The binder covers a mostly helical surface of the flagellar protein FliT from Burkholderiaceae, where alanines, leucines and a tyrosine lie beside an acidic turn. The binder is an antibody Fv. Its residues are marked VH or VL, unmarked residues belong to the target, and numbering is sequential along each chain. All structures and outcomes here are computational predictions, not assay results.

Target: MSHESLSRAYELTQAMNAAATEGDWLYAAELADKRSPLLMSLTADQTPDALATIRAILDIDAEIERIAQRGRDALMSDMHASMRRVEAVSFYQATGQL

Starting design, the first running best: VH: QVQLQESGPGLVKPSETLSLTCTVSGFSVSSHHLHWVRQAPGKGLEWLGVIMTGGSTDYNTPFTSRLTISVDTSKNQFSLKLSSVTAADTAVYYCARLSYSEPDHWGQGTLVTVSS VL: EIVLTQSPDFQSVTPKEKVTITCRASQSVVNLLHWYQQKPDQSPKLLIKHASELESGIPSRFSGSGSGTDFTLTINSLEAEDAATYYCQQRLDRPYTFGQGTKLEIK

Folding the sequences together gives this model.
């Protein structure tokens, strides 16, 4: 995982939050689709700075989920899958000394 | 087809309240976030605020004490009230439906002049 | 708030020339930068969304590029009807902001 790929995932997450704040769930879903491969390529070995960026992504995704709690759509399903992947990598980093 | 149309008085006296209505057709005011933008003569565009689906609002910082955006679902309209106006509030006012995944839709704009 | 600075403020151009207008953001707006064209007494017309996506019905001589803080609108072969004022707008963070505008005139 390169620093550039994680930085790009973070930028896409910021754009997803902007789309969700405007209620544009179709565009937010499109951005989540672009982000997904970057997150799925994360390895268990992450630096402390990378872990901080991953936590920031998770915090933003949690806020997006709160915005969407009254509704159900394809974005929330896709975001939940992506959040599970990112959380799993972070958990291995924190617990496994990876 | 989606349309937005501004209406209201073209002249407002200083210190009074500027009041505009945007009538929409082709969609429900309750289904999209709806925005007000203005442009002073010879100047650039300035975002004023948004009313979101569900009725909450967010206003540009200089306007938080003077601006109210509201919706009337029975008339399929949303409105702008700007209190305590001065000559600096003279502008063309636009209502707009802005989206990332759908096309932009803007009203034609209405000039409001603040003058004694 | 995010400040957008356009360059140039004004340009007088010959038809068929390539025109480049830049927009610089005070902080990253990712790709959430849009370009508008406005002719006198008309509402703004969206040309480019998300930095580089041409809006339906807009001629292919218009293109956009950039991400983060530095963005460019290009008109590859200027037509007379392209005389207008051009604005960039960011939609990453409220309050949404516009650049100060670039006025293009035909020589």
């Amino acid at each position: 995982m390169s620093h550039e790929s994680l930085s790009r995932a973070y930028e896409l997450t910021q754009a997803m939050n902007a789309a969700a704040t405007e209620g544009d769930w179709l565009y937010a879903a499109e951005l989540a689709d672009k982000r997904s491969p970057l997150l799925m390529s994360l390895t268990a070995d992450q630096t402390p700075d990378a872990l901080a960026t991953i936590r920031a992504i998770l915090d933003i995704d949690a806020e997006i989920e709160r915005i969407a709690q009254r509704g159900r759509d394809a974005l929330m399903s896709d975001m939940h899958a992506s959040m599970r992947r990112v959380e799993a990598v972070s958990f291995y980093q924190a617990t496994g000394q990876l | 087809q989606v349309q937005l149309q501004e209406s209201g008085p073209g002249l407002v006296k200083p210190s009074e309240t500027l009041s505009l209505t945007c009538t929409v057709s082709g969609f429900s005011v309750s289904s999209h976030h709806l925005h007000w933008v203005r442009q002073a003569p010879g100047k650039g565009l300035e975002w004023l605020g948004v009313i979101m689906t569900g009725g909450s609002t967010d206003y540009n910082t200089p306007f938080t004490s003077r601006l109210t955006i509201s919706v009337d679902t029975s008339k399929n309209q949303f409105s702008l009230k700007l209190s305590s106006v001065t000559a600096a509030d003279t502008a063309v006012y636009y209502c707009a439906r802005l989206s990332y995944s759908e096309p932009d839709h803007w009203g034609q704009g209405t000039l409001v002049t603040v003058s004694s | 708030e995010i400040v957008l600075t356009q360059s140039p403020d004004f340009q007088s151009v010959t038809p068929k020339e390539k025109v480049t207008i830049t927009c610089r953001a005070s902080q990253s707006v990712v790709n959430l930068l849009h370009w508008y064209q406005q002719k006198p007494d008309q509402s703004p017309k969206l040309l480019i969304k998300h930095a580089s996506e041409l809006e339906s019905g807009i001629p292919s001589r218009f293109s956009g590029s950039g991400s983060g803080t530095d963005f460019t609108l290009t008109i590859n072969s200027l037509e007379a009807e392209d005389a207008a004022t051009y604005y960039c707008q960011q939609r990453l963070d409220r309050p949404y902001t516009f650049g100060q505008g670039t006025k293009l005139e035909i020589k």

Trial 1. Is the interaction with the target likely to be reinforced by VL L32Y?

Result: No, likely severely undermined. VL L32 rests against A15 and Y27. With tyrosine, the complex cannot be modelled reliably, perhaps because the ring needs more room.

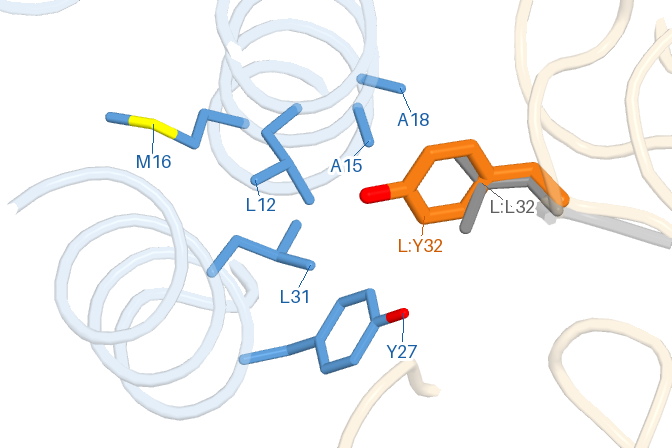
VL L32Y overlaid on the earlier pose near A15 and Y27, with the old side chain gray, the new orange and target residues blue. The close-ups each come from a single predicted structure, whose polar contacts are dashed; some don't hold up in repeat predictions, and the text doesn't count them.

Trial 2. Is it true that VL N31F would leave binding unaffected?

Result: No, predicted binding rises, and this becomes the running best. Asparagine only grazes A15 and Y27, whereas phenylalanine lies against L12 and A15. Covering this nonpolar patch probably explains the gain.

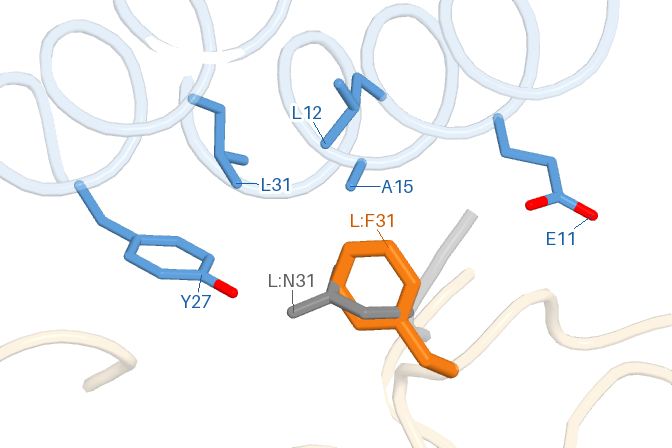
VL N31F beside L12, A15 and Y27.

Trial 3. What happens to binding in the VL R94Q variant?

Result: It likely goes down sharply. VL R94 forms a salt bridge with E22 and a hydrogen bond to the T21 backbone. Glutamine, shorter and neutral, cannot supply that bridge, and no dependable binding arrangement emerges.

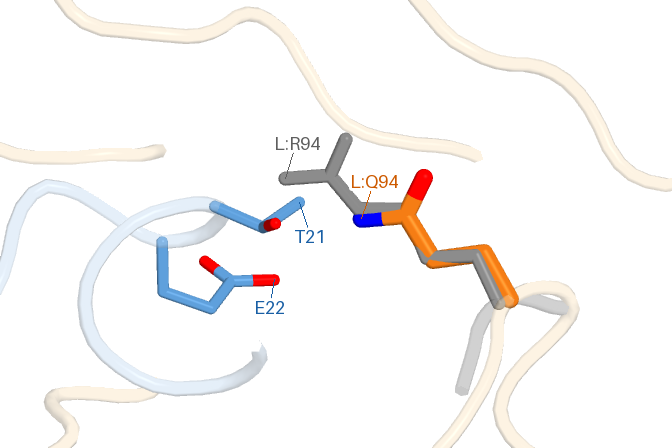
VL R94Q overlaid on the earlier pose near T21 and E22.

Trial 4. Suppose VL R94F is introduced. What happens to binding?

Result: Predicted binding decreases greatly. Phenylalanine has neither arginine's charge for E22 nor its hydrogen bond donors for T21, and the binder's placement is again uncertain.

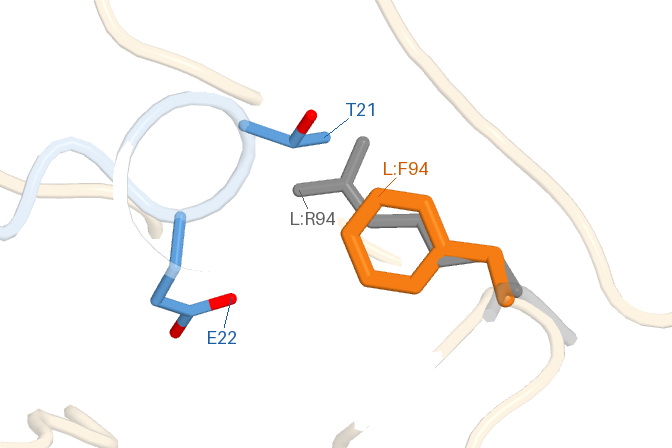
VL R94F with T21 and E22.

Trial 5. What is the call on VH S99K: keep, cut, or indifferent?

Result: Keep; predicted binding improves, and the change joins the running best. Serine's hydrogen bond to D24 gives way to lysine lying against that residue. A positive charge plausibly suits the acidic turn, although no salt bridge appears.

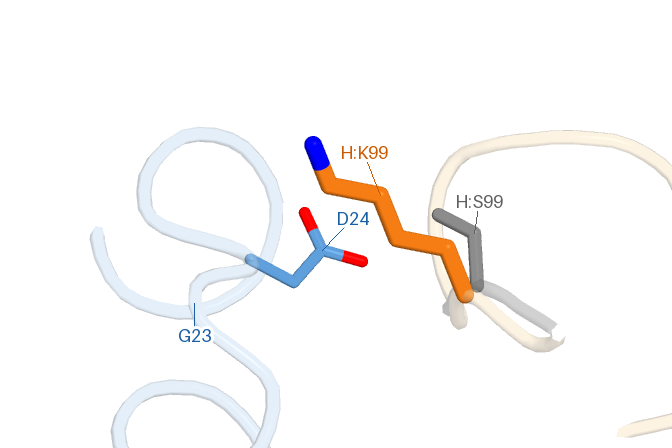
VH S99K beside G23 and D24.

Trial 6. Is there any binding benefit from VH Y100R?

Result: No predicted benefit or harm, so the running best stands. Tyrosine contacts A18, A19, E22, D24 and Y27. Arginine keeps the Y27 contact and a backbone hydrogen bond to D24, adding another to E22. Meanwhile, E22 trades its bonds with VH H35 and VL R94 for a salt bridge with VL R91, so gains may offset losses.

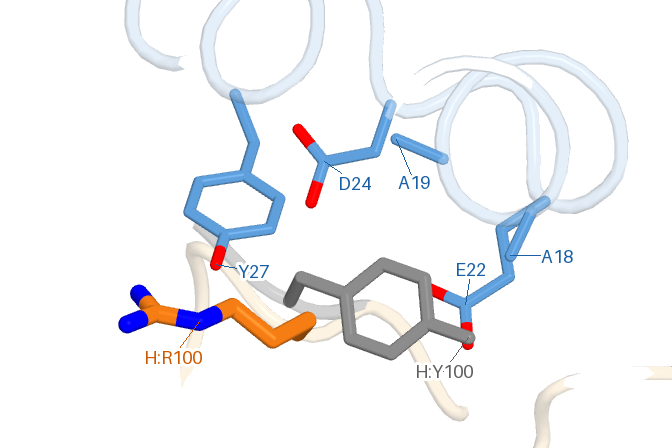
VH Y100R among A19, E22, D24 and Y27.

Trial 7. Is the interaction likely to be reinforced by VH Y100K?

Result: No, likely badly undermined. Lysine retains the Y27 contact and backbone bond to D24 but gives up tyrosine's wider coverage. It also lacks the arginine variant's new bonds to E22, suggesting that positive charge alone cannot replace the ring.

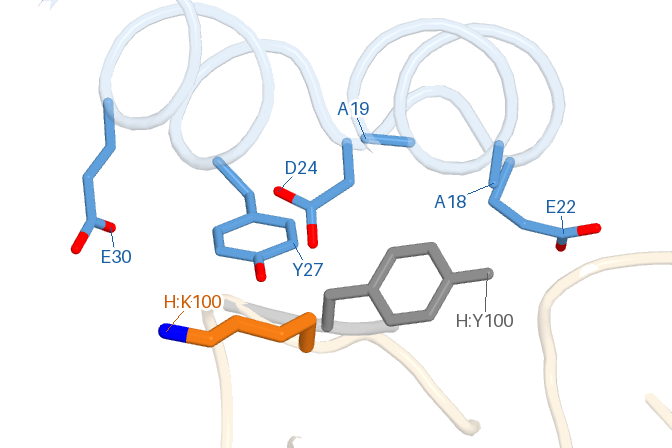
VH Y100K near E22, D24 and Y27.

Trial 8. Is it true that VH G54D + VL D93S would leave binding unaffected?

Result: No, modelled binding rises, and both changes enter the running best. VH G54 only brushes A74, while the new aspartate forms a salt bridge with R70. VL position 93 has no lasting target contact before or after. The bridge is a plausible cause, but neither change is tested alone.

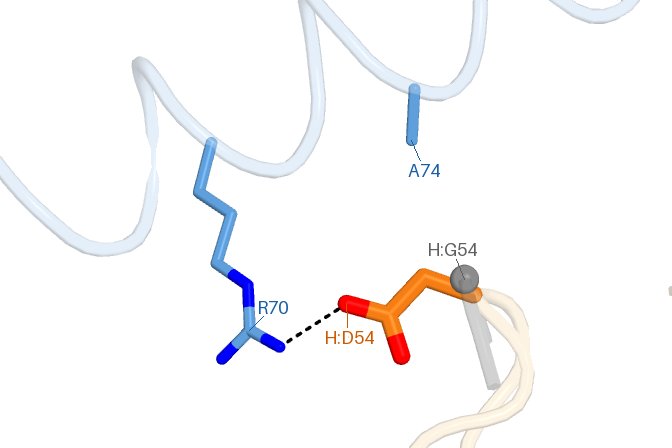
VH G54D with R70 and A74.

Trial 9. What happens to binding in the VL R94K variant?

Result: It likely goes down. Lysine keeps the charge yet scarcely reaches T21 and E22, and the bridge from VH D54 to R70 also disappears. Arginine's longer reach and branched, hydrogen-bonding tip seem to matter.

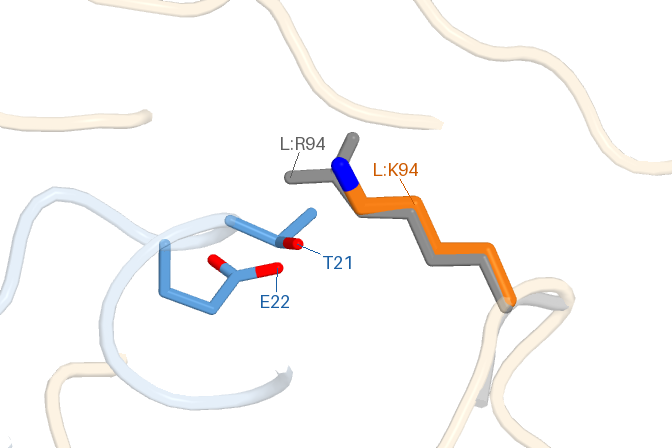
VL R94K beside T21 and E22.

Trial 10. If VH M52S is introduced, what happens to binding?

Result: Predicted binding stays put, as does the running best. Methionine only skims T21 and serine makes no persistent contact, so there is apparently little to lose.

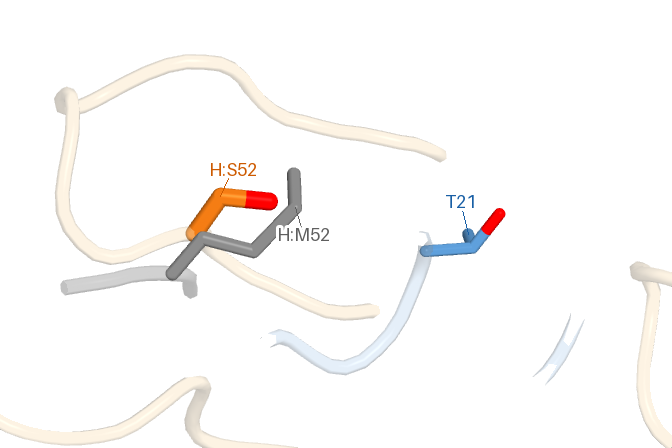
VH M52S near T21.

Trial 11. Keep, cut, or indifferent: what is the call on VH H33Y + VL R94Y?

Result: Cut; computed binding worsens. VH Y33 touches E22 and G23 but lacks histidine's hydrogen bond to the E22 backbone. VL Y94 preserves the T21 contacts without the E22 salt bridge. A new bridge from VL R91 to E22 seems insufficient compensation, and either change could be responsible.

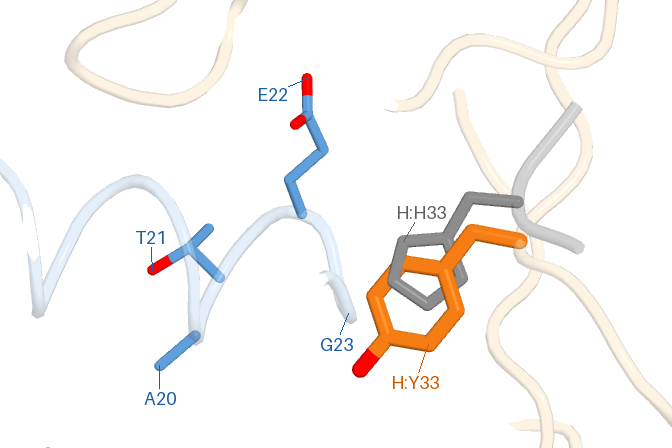
VH H33Y beside T21, E22 and G23.

Trial 12. Does VL L32F bring any binding benefit?

Result: None; it is a large predicted liability. Phenylalanine keeps the A15 contact and adds A18, but VL F31 leaves L12 and VL L92 leaves Q14. The bulkier ring appears to disturb its neighbours' fit.

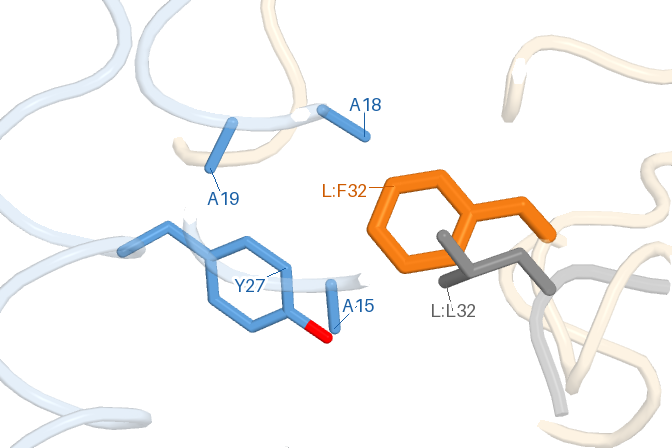
VL L32F near A15, A18 and Y27.

Trial 13. Is the interaction likely to be reinforced by VH H35R?

Result: No, likely greatly undermined. Histidine's hydrogen bond to E22 becomes a salt bridge, but the binder shifts. VH H33 stops resting on E22, VH K99 on D24, and VH D54 loses its bridge to R70. Arginine is probably too long for this spot.

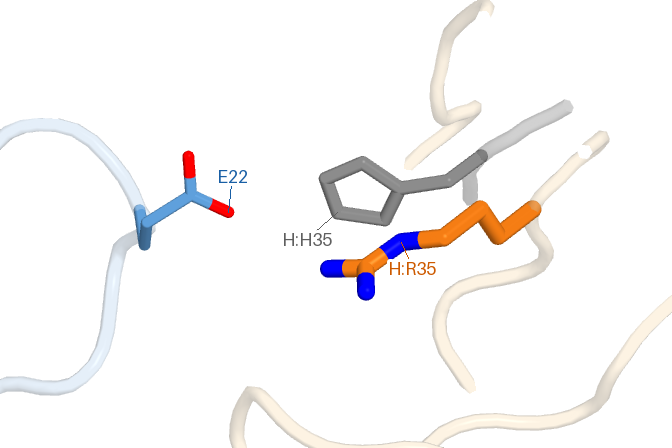
VH H35R with E22.

Trial 14. Is it true that VH H33Q + VL L32F would leave binding unaffected?

Result: No, predicted binding drops steeply. VH Q33 bonds to the backbone of T21 instead of E22, VL F32 again reaches A18, and VH Y100 loses its A19 contact and backbone bond to D24. VL L32F is very costly alone, so the effect of VH H33Q remains unclear.

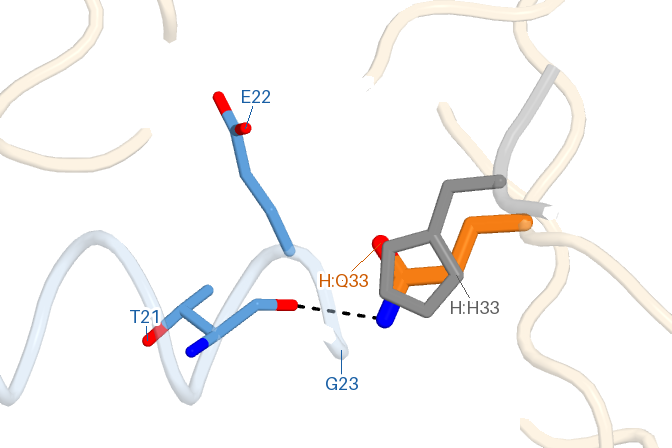
VH H33Q near T21, E22 and G23.

Trial 15. What happens to binding in the VH L98V variant?

Result: It likely stays put, and the change is not carried forward. Both side chains make only glancing contact with E22. VH Y100 slips off A19 and VH S101 off L26, apparently at little cost.

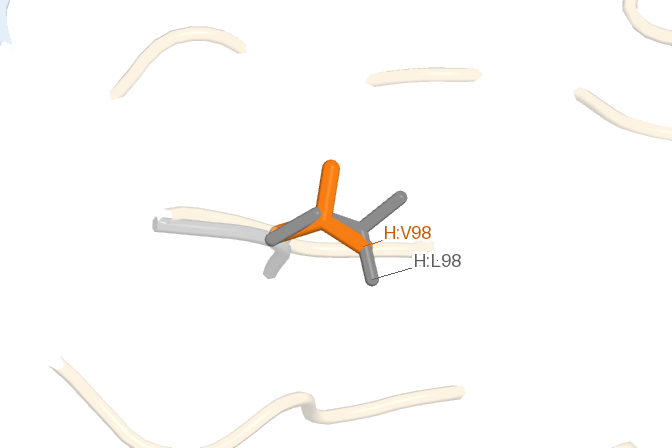
VH L98V, with no target residue close enough to draw.

Trial 16. Suppose VL V30Q is introduced. What happens to binding?

Result: Modelled binding decreases sharply. Valine sits against E11 and Q14, while glutamine still touches E11 and forms a hydrogen bond to Q14. These contacts do not explain so large a loss.

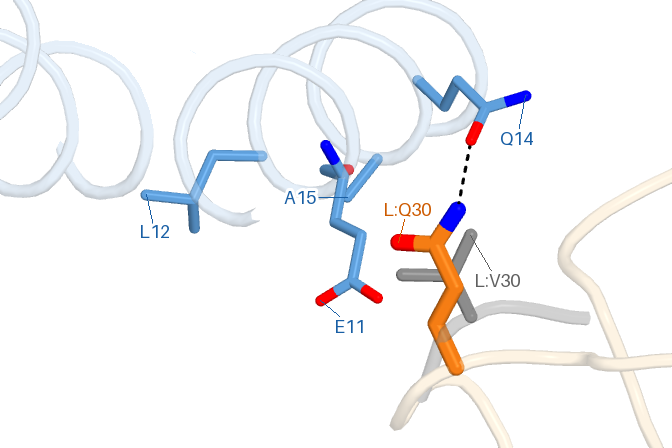
VL V30Q beside E11 and Q14.

Trial 17. What is the call on VH H33E + VH Y100M: keep, cut, or indifferent?

Result: Cut; expected binding worsens. VH E33 stays against E22 without histidine's hydrogen bond, and VH M100 touches E22 but gives up A19 and Y27. The salt bridges from VH D54 and VL R94 also vanish. Repulsion between the glutamates may contribute, though the two changes cannot be separated.

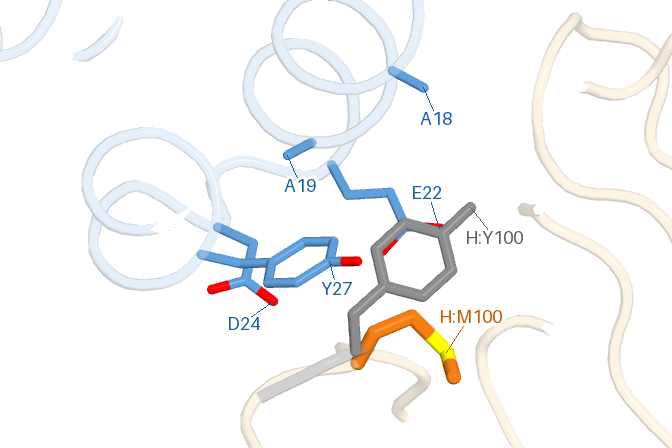
VH Y100M among A19, E22, D24 and Y27.

Trial 18. Is there any binding benefit from VL L32R?

Result: None; it is a predicted liability. Arginine leaves A15 for A18 and forms a salt bridge with E22, which also gains VL R91 as a partner but loses VL R94. The rearranged charges seem a poor exchange for leucine's compact, nonpolar fit.

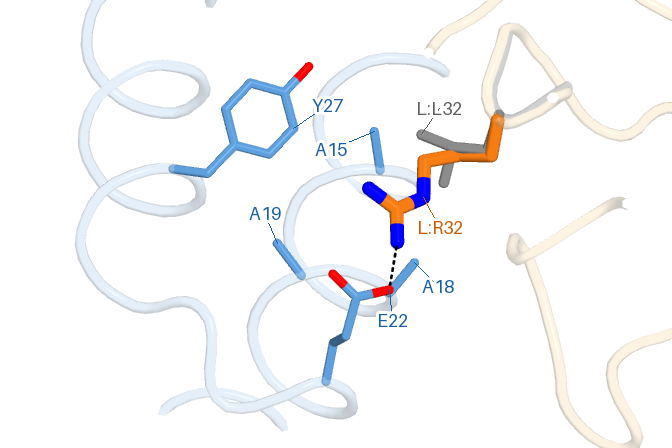
VL L32R near A15, A18 and E22.

The best design overall comes from trial 8 and carries VH G54D + VH S99K + VL N31F + VL D93S. It is predicted to bind far better than the start, with moderate confidence in the modelled interface.

Final design: VH: QVQLQESGPGLVKPSETLSLTCTVSGFSVSSHHLHWVRQAPGKGLEWLGVIMTDGSTDYNTPFTSRLTISVDTSKNQFSLKLSSVTAADTAVYYCARLKYSEPDHWGQGTLVTVSS VL: EIVLTQSPDFQSVTPKEKVTITCRASQSVVFLLHWYQQKPDQSPKLLIKHASELESGIPSRFSGSGSGTDFTLTINSLEAEDAATYYCQQRLSRPYTFGQGTKLEIK

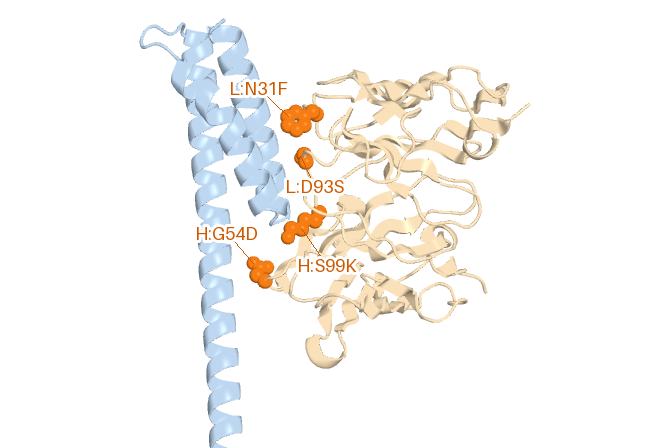
The final complex, with the target pale blue, the binder pale orange and side chains that differ from the start as orange spheres.

The predictions favor a binder that surrounds the turn from T21 to D24 with well-placed hydrogen bonds and positive charge. VL R94, VH H33, VH H35 and VL Y96 hold E22, while VH K99, VH Y100 and VH S101 meet D24. Arginine is preferred at VL 94, even over lysine. VH 100 suits a broad aromatic ring and tolerates arginine. Further out, VH D54 pairs with R70, although its benefit is seen only together with VL D93S.

Along the helix from E11 to A15, the predictions favor nonpolar side chains of particular sizes: valine at VL 30, phenylalanine at VL 31 and leucine at VL 32. They disfavor rings or arginine at VL 32, glutamine at VL 30, arginine at VH 35 and lysine at VH 100. On this surface, a new salt bridge is no assurance of better predicted binding when it displaces existing contacts.